Engineer: The target is conjugal transfer protein TraD, and the site is largely helical, with greasy side chains lying among charged ones. How does a minibinder cover that hydrocarbon without stranding a charge away from water?

Target sequence: MRKVRDYDAELRALNDKARALKAKKVQQLGELVTSTGADALDPDTLAGALLAATESANADEREAWRVKGAAFFQGRGRKASRRAGGNTQGGHETGAGETPR

Starting binder: DDSDSDLWDDALEFAKEMYDLLEGILADLEDDDDDEEVEERKKRLRALLKIIKEIIEVLENPSYEDKNKAFDMLFKIAEKLN

Computed backbone of the complex, before any changes:
């Protein structure tokens, strides 16, 4: 016996989930700003620092920033959440023993 | 899975739900006659399904940059469905 689908209702639910998911990402980024103390910067200064980071083509510099950020969040719930489903630390490879999900 | 830490899992579930919805719509259209307008709708749906499947594969990837690009693309597709 086949279920009757209401595609319009499913589209509305999907749109609600899209808004919630987008809001969740923005909220997580906002919490990153406050937890690092970056919200104490003048908004123009913060924007300038962020633009400098996004415009950087220096791979070594970007890796150094990544390492510093990871160390800052280590032991915090937010850092654990970055890779909660598939922790990718160098000493921990997941290719052979992939867990369900 | 029950916290903000599961953003990428939520995005993956969202992508799979979108795929299932569009696949159902396409299946219903496959029963229609060969109308040129219906064939164009099927073509667009098949193209979207291919893109969403690629997004799902990327969301299972460990690279943050690739996941972030796939995340943004999901909302562009959702926007076009309205």
């Amino acid at each position: 016996m086949r279920k009757v689908r209401d595609y319009d209702a499913e589209l509305r639910a999907l749109n609600d989930k899209a808004r919630a998911l987008k809001a969740k990402k923005v909220q997580q980024l906002g919490e990153l700003v406050t937890s690092t103390g970056a919200d104490a910067l003048d908004p123009d200064t913060l924007a300038g620092a962020l633009l400098a980071a996004t415009e950087s083509a220096n791979a070594d510099e970007r890796e150094a920033w990544r390492v510093k950020g990871a160390a800052f969040f280590q032991g915090r719930g937010r850092k654990a959440s970055r890779r909660a489903g598939g922790n990718t630390q160098g000493g921990h490879e997941t290719g052979a023993g992939e867990t369900p999900r | 899975d029950d916290s903000d830490s599961d953003l990428w899992d939520d995005a993956l579930e969202f992508a799979k739900e979108m795929y299932d919805l569009l696949e159902g719509i396409l299946a219903d259209l496959e029963d229609d006659d060969d109308d040129e307008e219906v064939e164009e709708r099927k073509k667009r749906l098949r193209a979207l399904l291919k893109i969403i499947k690629e997004i799902i594969e990327v969301l299972e990837n460990p690279s943050y940059e690739d996941k972030n690009k796939a995340f943004d693309m999901l909302f562009k597709i959702a926007e076009k469905l309205n």

Analyst: The structures here are all modeled, so every effect on binding is a prediction, not a measurement. Each trial mutates the binder and is compared with the baseline, the best design so far.

Engineer: The first trial is S5Q with L7H, in helix 1. Ser5 grazes the target's Gln28, while Leu7 rests against its Leu21, Lys24, Lys25 and Gln28.

Analyst: The pair is expected to hurt badly. No reliable bound arrangement emerges, so there are no new contacts to interpret. Histidine may be a poor substitute for leucine against the hydrocarbon stems of those lysines.

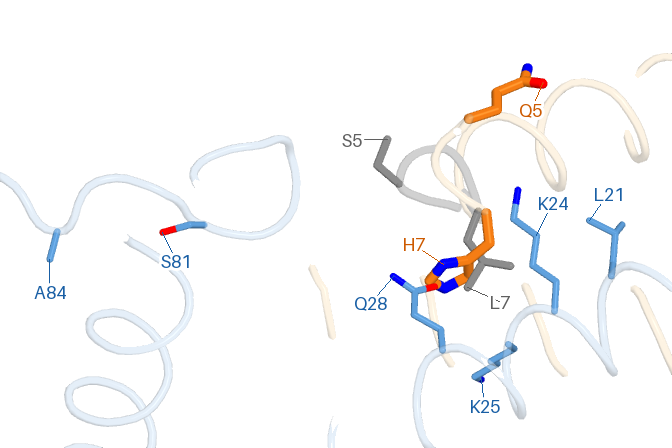
L7H and S5Q near the target's Leu21, Lys24, Lys25 and Gln28, with old side chains gray, new ones orange and target residues blue. Dashes in these pictures mark polar contacts in a single prediction; some don't hold up in repeat predictions, and the text doesn't count them.

Engineer: What about D1S, D4L and L21F? In the opening loop, Asp1 has no steady partner and Asp4 brushes the target's Gln28. The binder's Leu21, in helix 1, meets the target's Tyr7, Glu10 and Leu11.

Analyst: These are expected to help, and they enter the baseline. Ser1 stays free, Leu4 settles against the target's Gln28, and Phe21 adds the target's Leu14 to its contacts as the binder's Met18 lets go of it. Broader nonpolar coverage probably contributes, though no mutation can be credited alone.

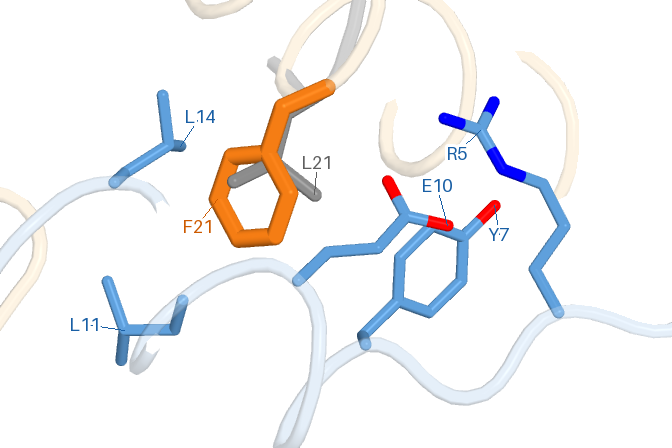
L21F with the target's Tyr7, Glu10, Leu11 and Leu14.

Engineer: Next come D6Q and L7G. Asp6 skims the target's Lys24 and Gln28, and Leu7 now lies along its Lys24 and Lys25.

Analyst: Here the change is expected to hurt severely. Neither new residue holds a contact, and the binder's Leu4 loses the target's Gln28. Glycine offers no side chain and tends to loosen helices, which could unsettle this end.

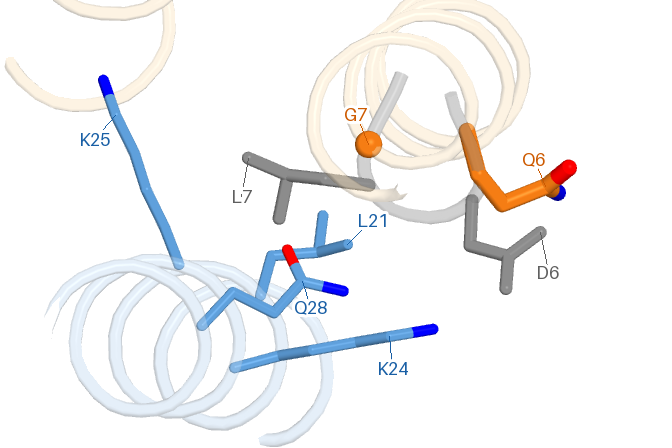
L7G and D6Q beside the target's Leu21, Lys24, Lys25 and Gln28.

Engineer: And L4M, F14M and F71H? Leu4 touches the target's Gln28, Phe14 spans its Leu14, Lys17, Ala18 and Leu21, and Phe71 in helix 3 covers its Leu21 and Lys25.

Analyst: That set is expected to hurt a great deal. Met4 and His71 keep the same partners, but Met14 loses both target leucines. Thinner nonpolar coverage is the likely cost, despite a new salt bridge from the binder's Glu13 to the target's Lys17.

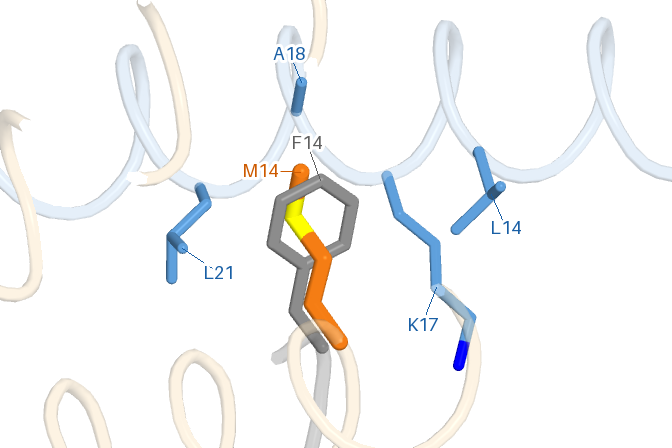
F14M with the target's Leu14, Lys17, Ala18 and Leu21.

Engineer: Take E13P, E17L and A27S, all in helix 1. Glu13 just reaches the target's Lys17, Glu17 lies against it in a salt bridge, and Ala27 has no partner.

Analyst: They are expected to hurt. Pro13 and Ser27 hold nothing, and Leu17 only grazes the target's Leu14. The lost charge pair may matter, as may proline's disruption of helical hydrogen bonds.

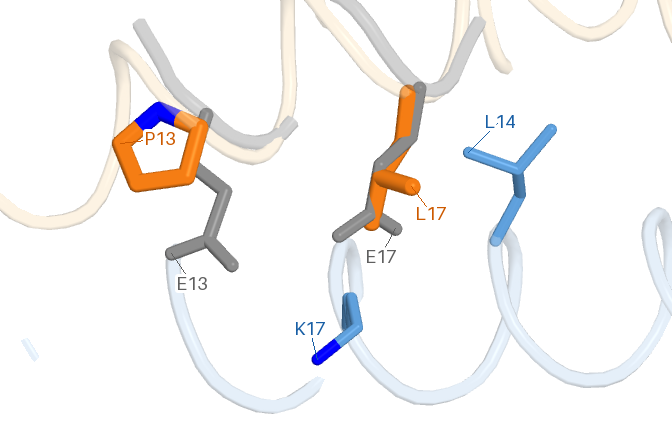
E17L and E13P near the target's Leu14 and Lys17.

Engineer: How do S3F and A78V fare? Ser3, in the opening loop, touches the target's Phe73, and Ala78 in helix 3 has no lasting contact.

Analyst: Together they are expected to help, so both are carried forward. Phe3 reaches the target's Gln28, Glu31 and Leu32 as well as Phe73, while Val78 meets its Ala18. Both plausibly cover surface that the smaller residues leave open.

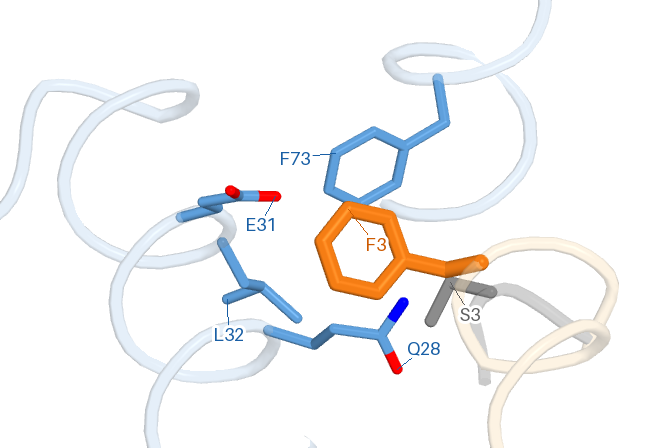
S3F with the target's Gln28, Glu31, Leu32 and Phe73.

Engineer: Consider D6E, L7A and D28W. Asp6 and Leu7 sit by the target's Lys24, with Leu7 also on its Lys25. Asp28, farther along helix 1, touches and hydrogen-bonds to its Tyr7.

Analyst: This combination is expected to hurt. Glu6 forms a salt bridge to the target's Lys24, but the binder's Asp10 loses its own. Ala7 keeps the target's Lys25 and gains a backbone hydrogen bond with its Gln28, while Trp28 finds no partner. Scattered gains nearby apparently fail to cover the losses.

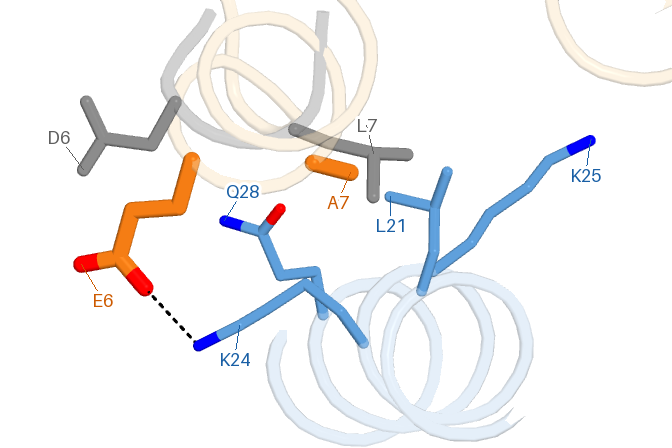
L7A and D6E beside the target's Leu21, Lys24, Lys25 and Gln28.

Engineer: What of L7Y with F21Y? Leu7 lines the target's Lys24 and Lys25, and Phe21 covers its Tyr7, Glu10, Leu11 and Leu14.

Analyst: The tyrosines are expected to hurt. Both keep the old partners, and the binder's Tyr7 adds the target's Leu21, though Phe3 slips off the target's Gln28. The contacts explain little, but partly burying a hydroxyl could be costly.

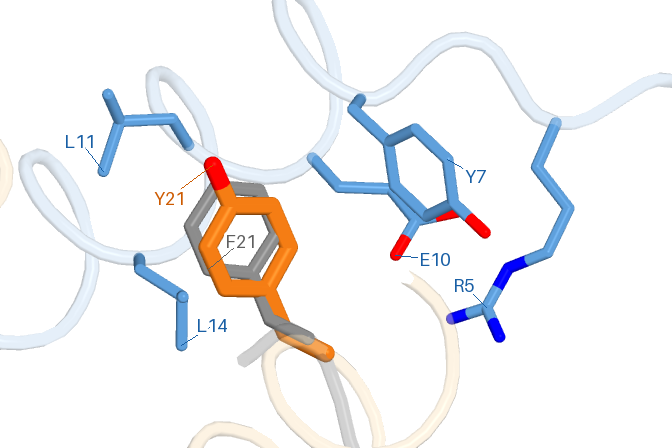
F21Y with the target's Tyr7, Glu10, Leu11 and Leu14.

Engineer: Then I25T and F75M. Ile25 in helix 1 leans on the target's Tyr7, and Phe75 in helix 3 on its Ala18, Leu21 and Lys22.

Analyst: They are expected to make little difference, and the baseline stands. Met75 preserves the ring's contacts, suggesting that a flexible nonpolar chain can serve. Thr25 keeps the target's Tyr7 and hydrogen-bonds to its Arg5, whose salt bridge moves from the binder's Asp20 to Asp28.

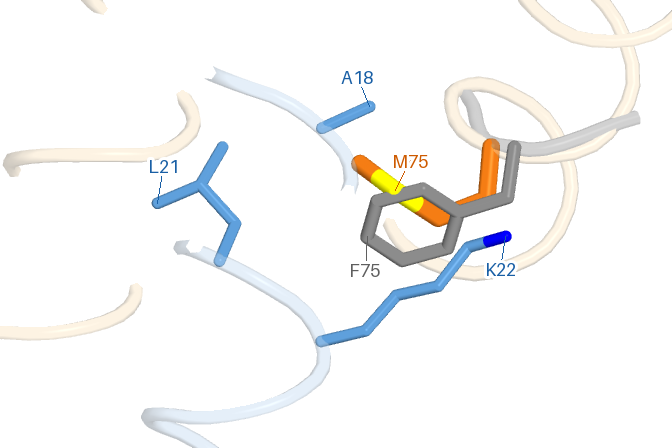
F75M with the target's Ala18, Leu21 and Lys22, the old binder laid onto the new pose.

Engineer: And G24A with K80S? Gly24 in helix 1 makes a backbone hydrogen bond with the target's Tyr7, and Lys80 in helix 3 has no partner.

Analyst: Again, predicted binding hardly moves, and neither is kept. Ala24 retains the bond and touches the target's Arg5, while Ser80 stays free. The binder's Asp20 loses its bridge to Arg5 as Glu79 gains one to the target's Lys22, perhaps an even trade.

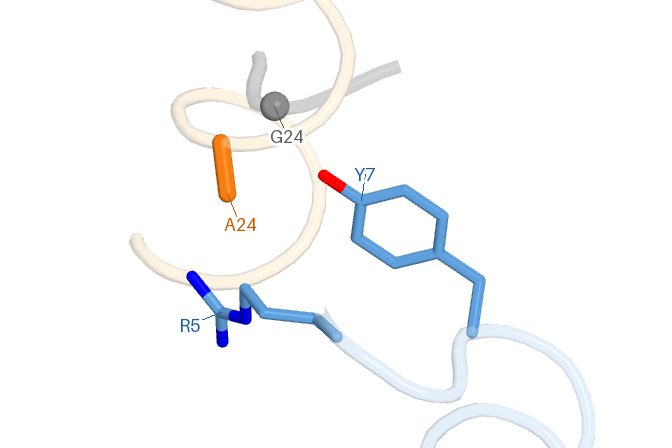
G24A near the target's Arg5 and Tyr7.

Engineer: Now F3L, A11E and G24E. Phe3 covers the target's Gln28, Glu31, Leu32 and Phe73. Ala11 in helix 1 brushes its Leu21, and Gly24 bonds to its Tyr7.

Analyst: These are expected to hurt sharply. Leu3 keeps only the target's Leu32 and Phe73. Glu11 puts a charge beside the target's Leu21, and Glu24 pairs with its Arg5 but approaches its like-charged Glu10. Reduced coverage and awkward charges could both contribute.

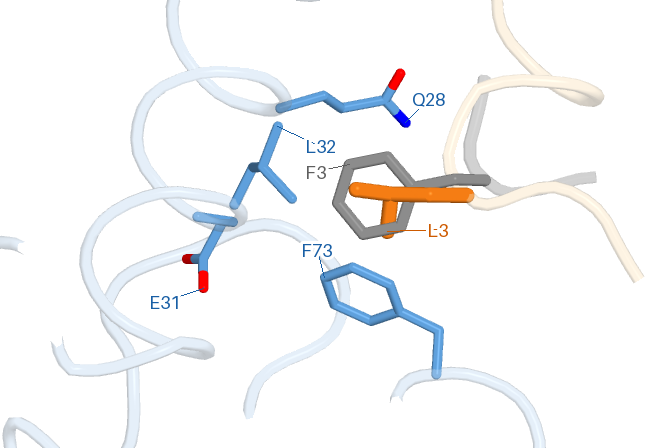
F3L with the target's Gln28, Glu31, Leu32 and Phe73.

Engineer: What happens with D6P, F75K and L81N? Asp6 skims the target's Lys24 and Gln28, Phe75 covers its Ala18, Leu21 and Lys22, and Leu81 in helix 3 meets its Leu11.

Analyst: The trio is expected to hurt heavily. Pro6 still only skims, Lys75 retains just the target's Lys22, and Asn81 disengages. The binder's Asn82 also loses its hydrogen bond to the target's Asn15. Polar replacements probably weaken helix 3's hold on nonpolar surface.

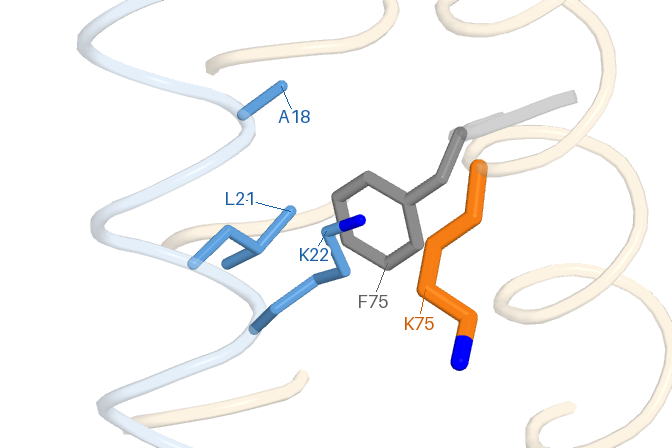
F75K near the target's Ala18, Leu21 and Lys22.

Engineer: Another trial has F3D, L7I and D20S. Phe3 spans the target's patch around Leu32 and Phe73, and Leu7 lines its Lys24 and Lys25. Asp20 in helix 1 pairs with its Arg5, close to its Glu10.

Analyst: Those mutations are expected to hurt. Ile7 keeps both lysines and adds the target's Gln28, which Leu4 loses. Ser20 holds nothing, and Asp3 makes only a backbone hydrogen bond with Gln28. Uncovering the greasy patch is a plausible cause.

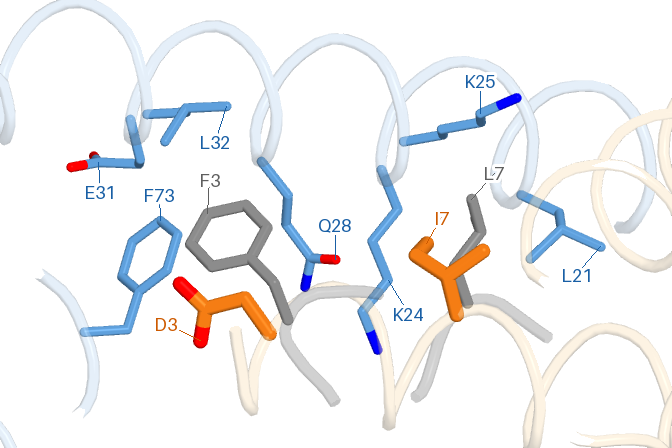
L7I and F3D with the target's Lys24, Lys25, Gln28, Leu32 and Phe73.

Engineer: How about A11I, E17N and D28T? Ala11 brushes the target's Leu21, Glu17 pairs with its Lys17, and Asp28 hydrogen-bonds to its Tyr7.

Analyst: On balance they are expected to hurt. Ile11 sits more fully against the target's Leu21, but Asn17 merely grazes its Leu14, and Thr28 touches its Tyr7 without the bond. The polar losses seem to outweigh the added packing.

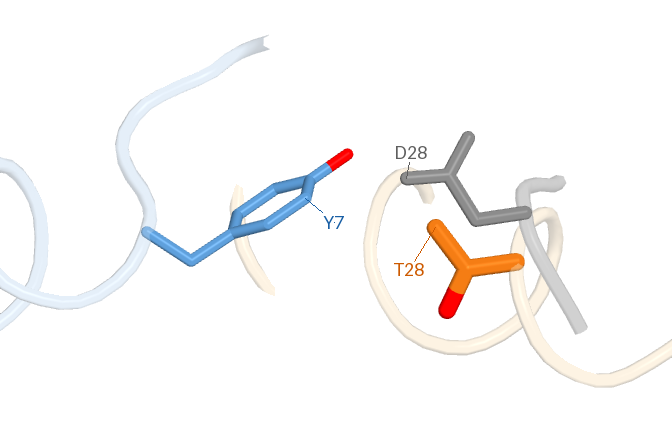
D28T beside the target's Tyr7.

Engineer: Take F14K, F21W and F75W. Phe14 spans the target's Leu14, Lys17, Ala18 and Leu21. Phe21 covers its Tyr7, Glu10, Leu11 and Leu14, and Phe75 its Ala18, Leu21 and Lys22.

Analyst: This is expected to hurt greatly. Lys14 loses the target's Leu14 and Ala18 and brings positive charge to its Lys17. Trp21 hydrogen-bonds to the target's Glu10 but leaves its Tyr7, and Trp75 trades its Leu21 for Arg19. Charge repulsion and ill-fitting rings may share the blame.

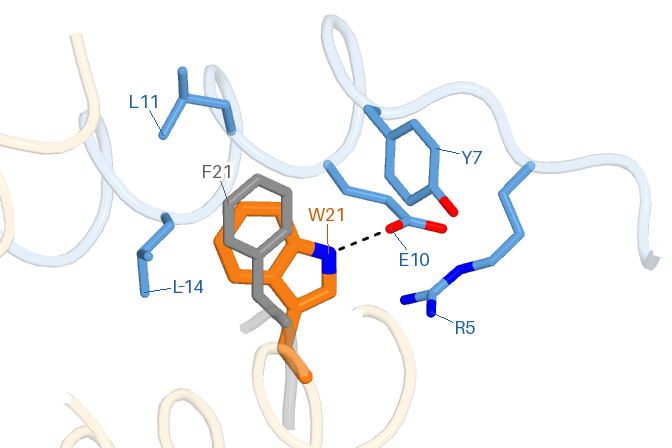
F21W with the target's Tyr7, Glu10, Leu11 and Leu14.

Engineer: And D31A in helix 1 with D66Q in helix 3? Neither aspartate has a steady target contact.

Analyst: They are expected to leave binding about the same, and are not adopted. The replacements stay clear of the target too, presumably why removing these charges matters little.

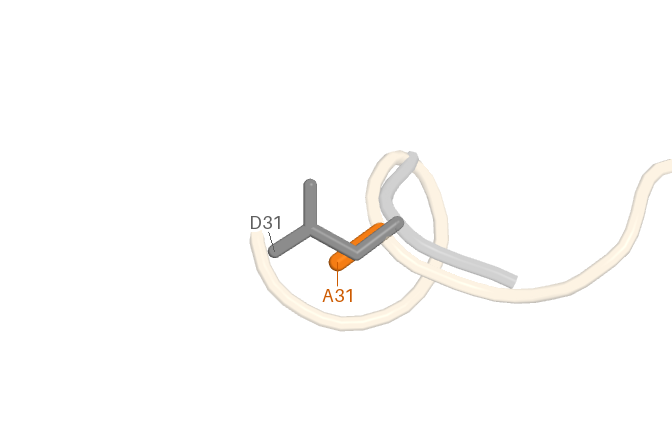
D31A, with no target residue close enough to draw.

Engineer: What about L7E, D28N and N68Y? Leu7 lines the target's Lys24 and Lys25, Asp28 bonds to its Tyr7, and Asn68 in helix 3 hydrogen-bonds to its Lys25.

Analyst: They are expected to hurt substantially. Glu7 touches the target's Lys24 and hydrogen-bonds to its Gln28, but forms no salt bridge. Asn28 and Tyr68 lose the old hydrogen bonds, and the binder's Phe71 leaves the target's Leu21. A new bridge from Asp72 to the target's Lys25 apparently cannot compensate.

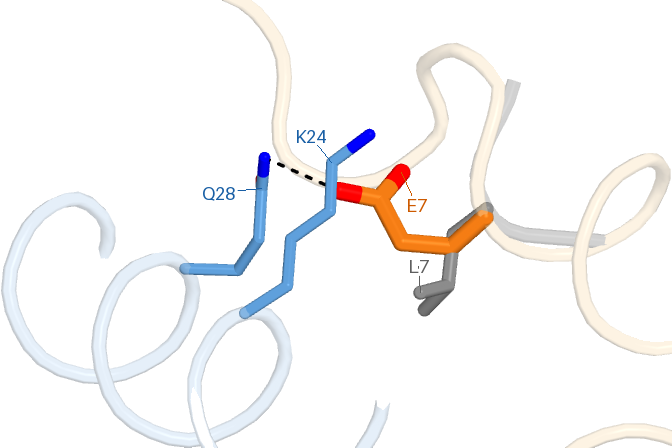
L7E near the target's Lys24 and Gln28, the old binder laid onto the new pose.

Engineer: Which design comes out best?

Analyst: The one carrying D1S, S3F, D4L, L21F and A78V. It is predicted to bind far better than the start, with a confidently modeled interface.

Final binder: SDFLSDLWDDALEFAKEMYDFLEGILADLEDDDDDEEVEERKKRLRALLKIIKEIIEVLENPSYEDKNKAFDMLFKIVEKLN

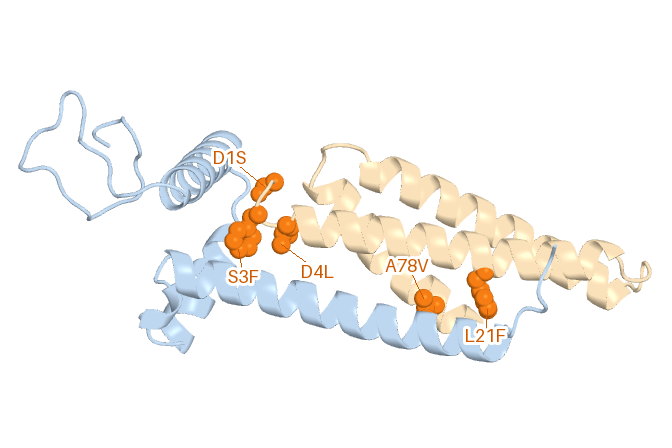
The whole final complex, with the target pale blue, the binder pale orange and the side chains that differ from the start as orange spheres.

Engineer: So what does this target want from a binder?

Analyst: The predictions favor continuous nonpolar coverage, though grouped mutations leave each position's share uncertain. The binder's Phe14, Phe21 and Phe71 cover the target's stripe of Leu11, Leu14, Ala18 and Leu21, helped by Val78, Leu81 and phenylalanine or possibly methionine at 75. The binder's Phe3 extends coverage to the target's Leu32 and Phe73, with Leu4 on its Gln28. Leucine is favored at binder position 7, along the target's lysine stems, since every trial replacing it fares worse.

Around that stripe, the predictions favor the binder's Glu17 paired with the target's Lys17 and its Asp28 bonded to the target's Tyr7, with a small residue at binder position 24. They weigh against charges on the nonpolar face, proline or glycine early in helix 1, and swapping well-seated phenylalanines for larger or more polar rings.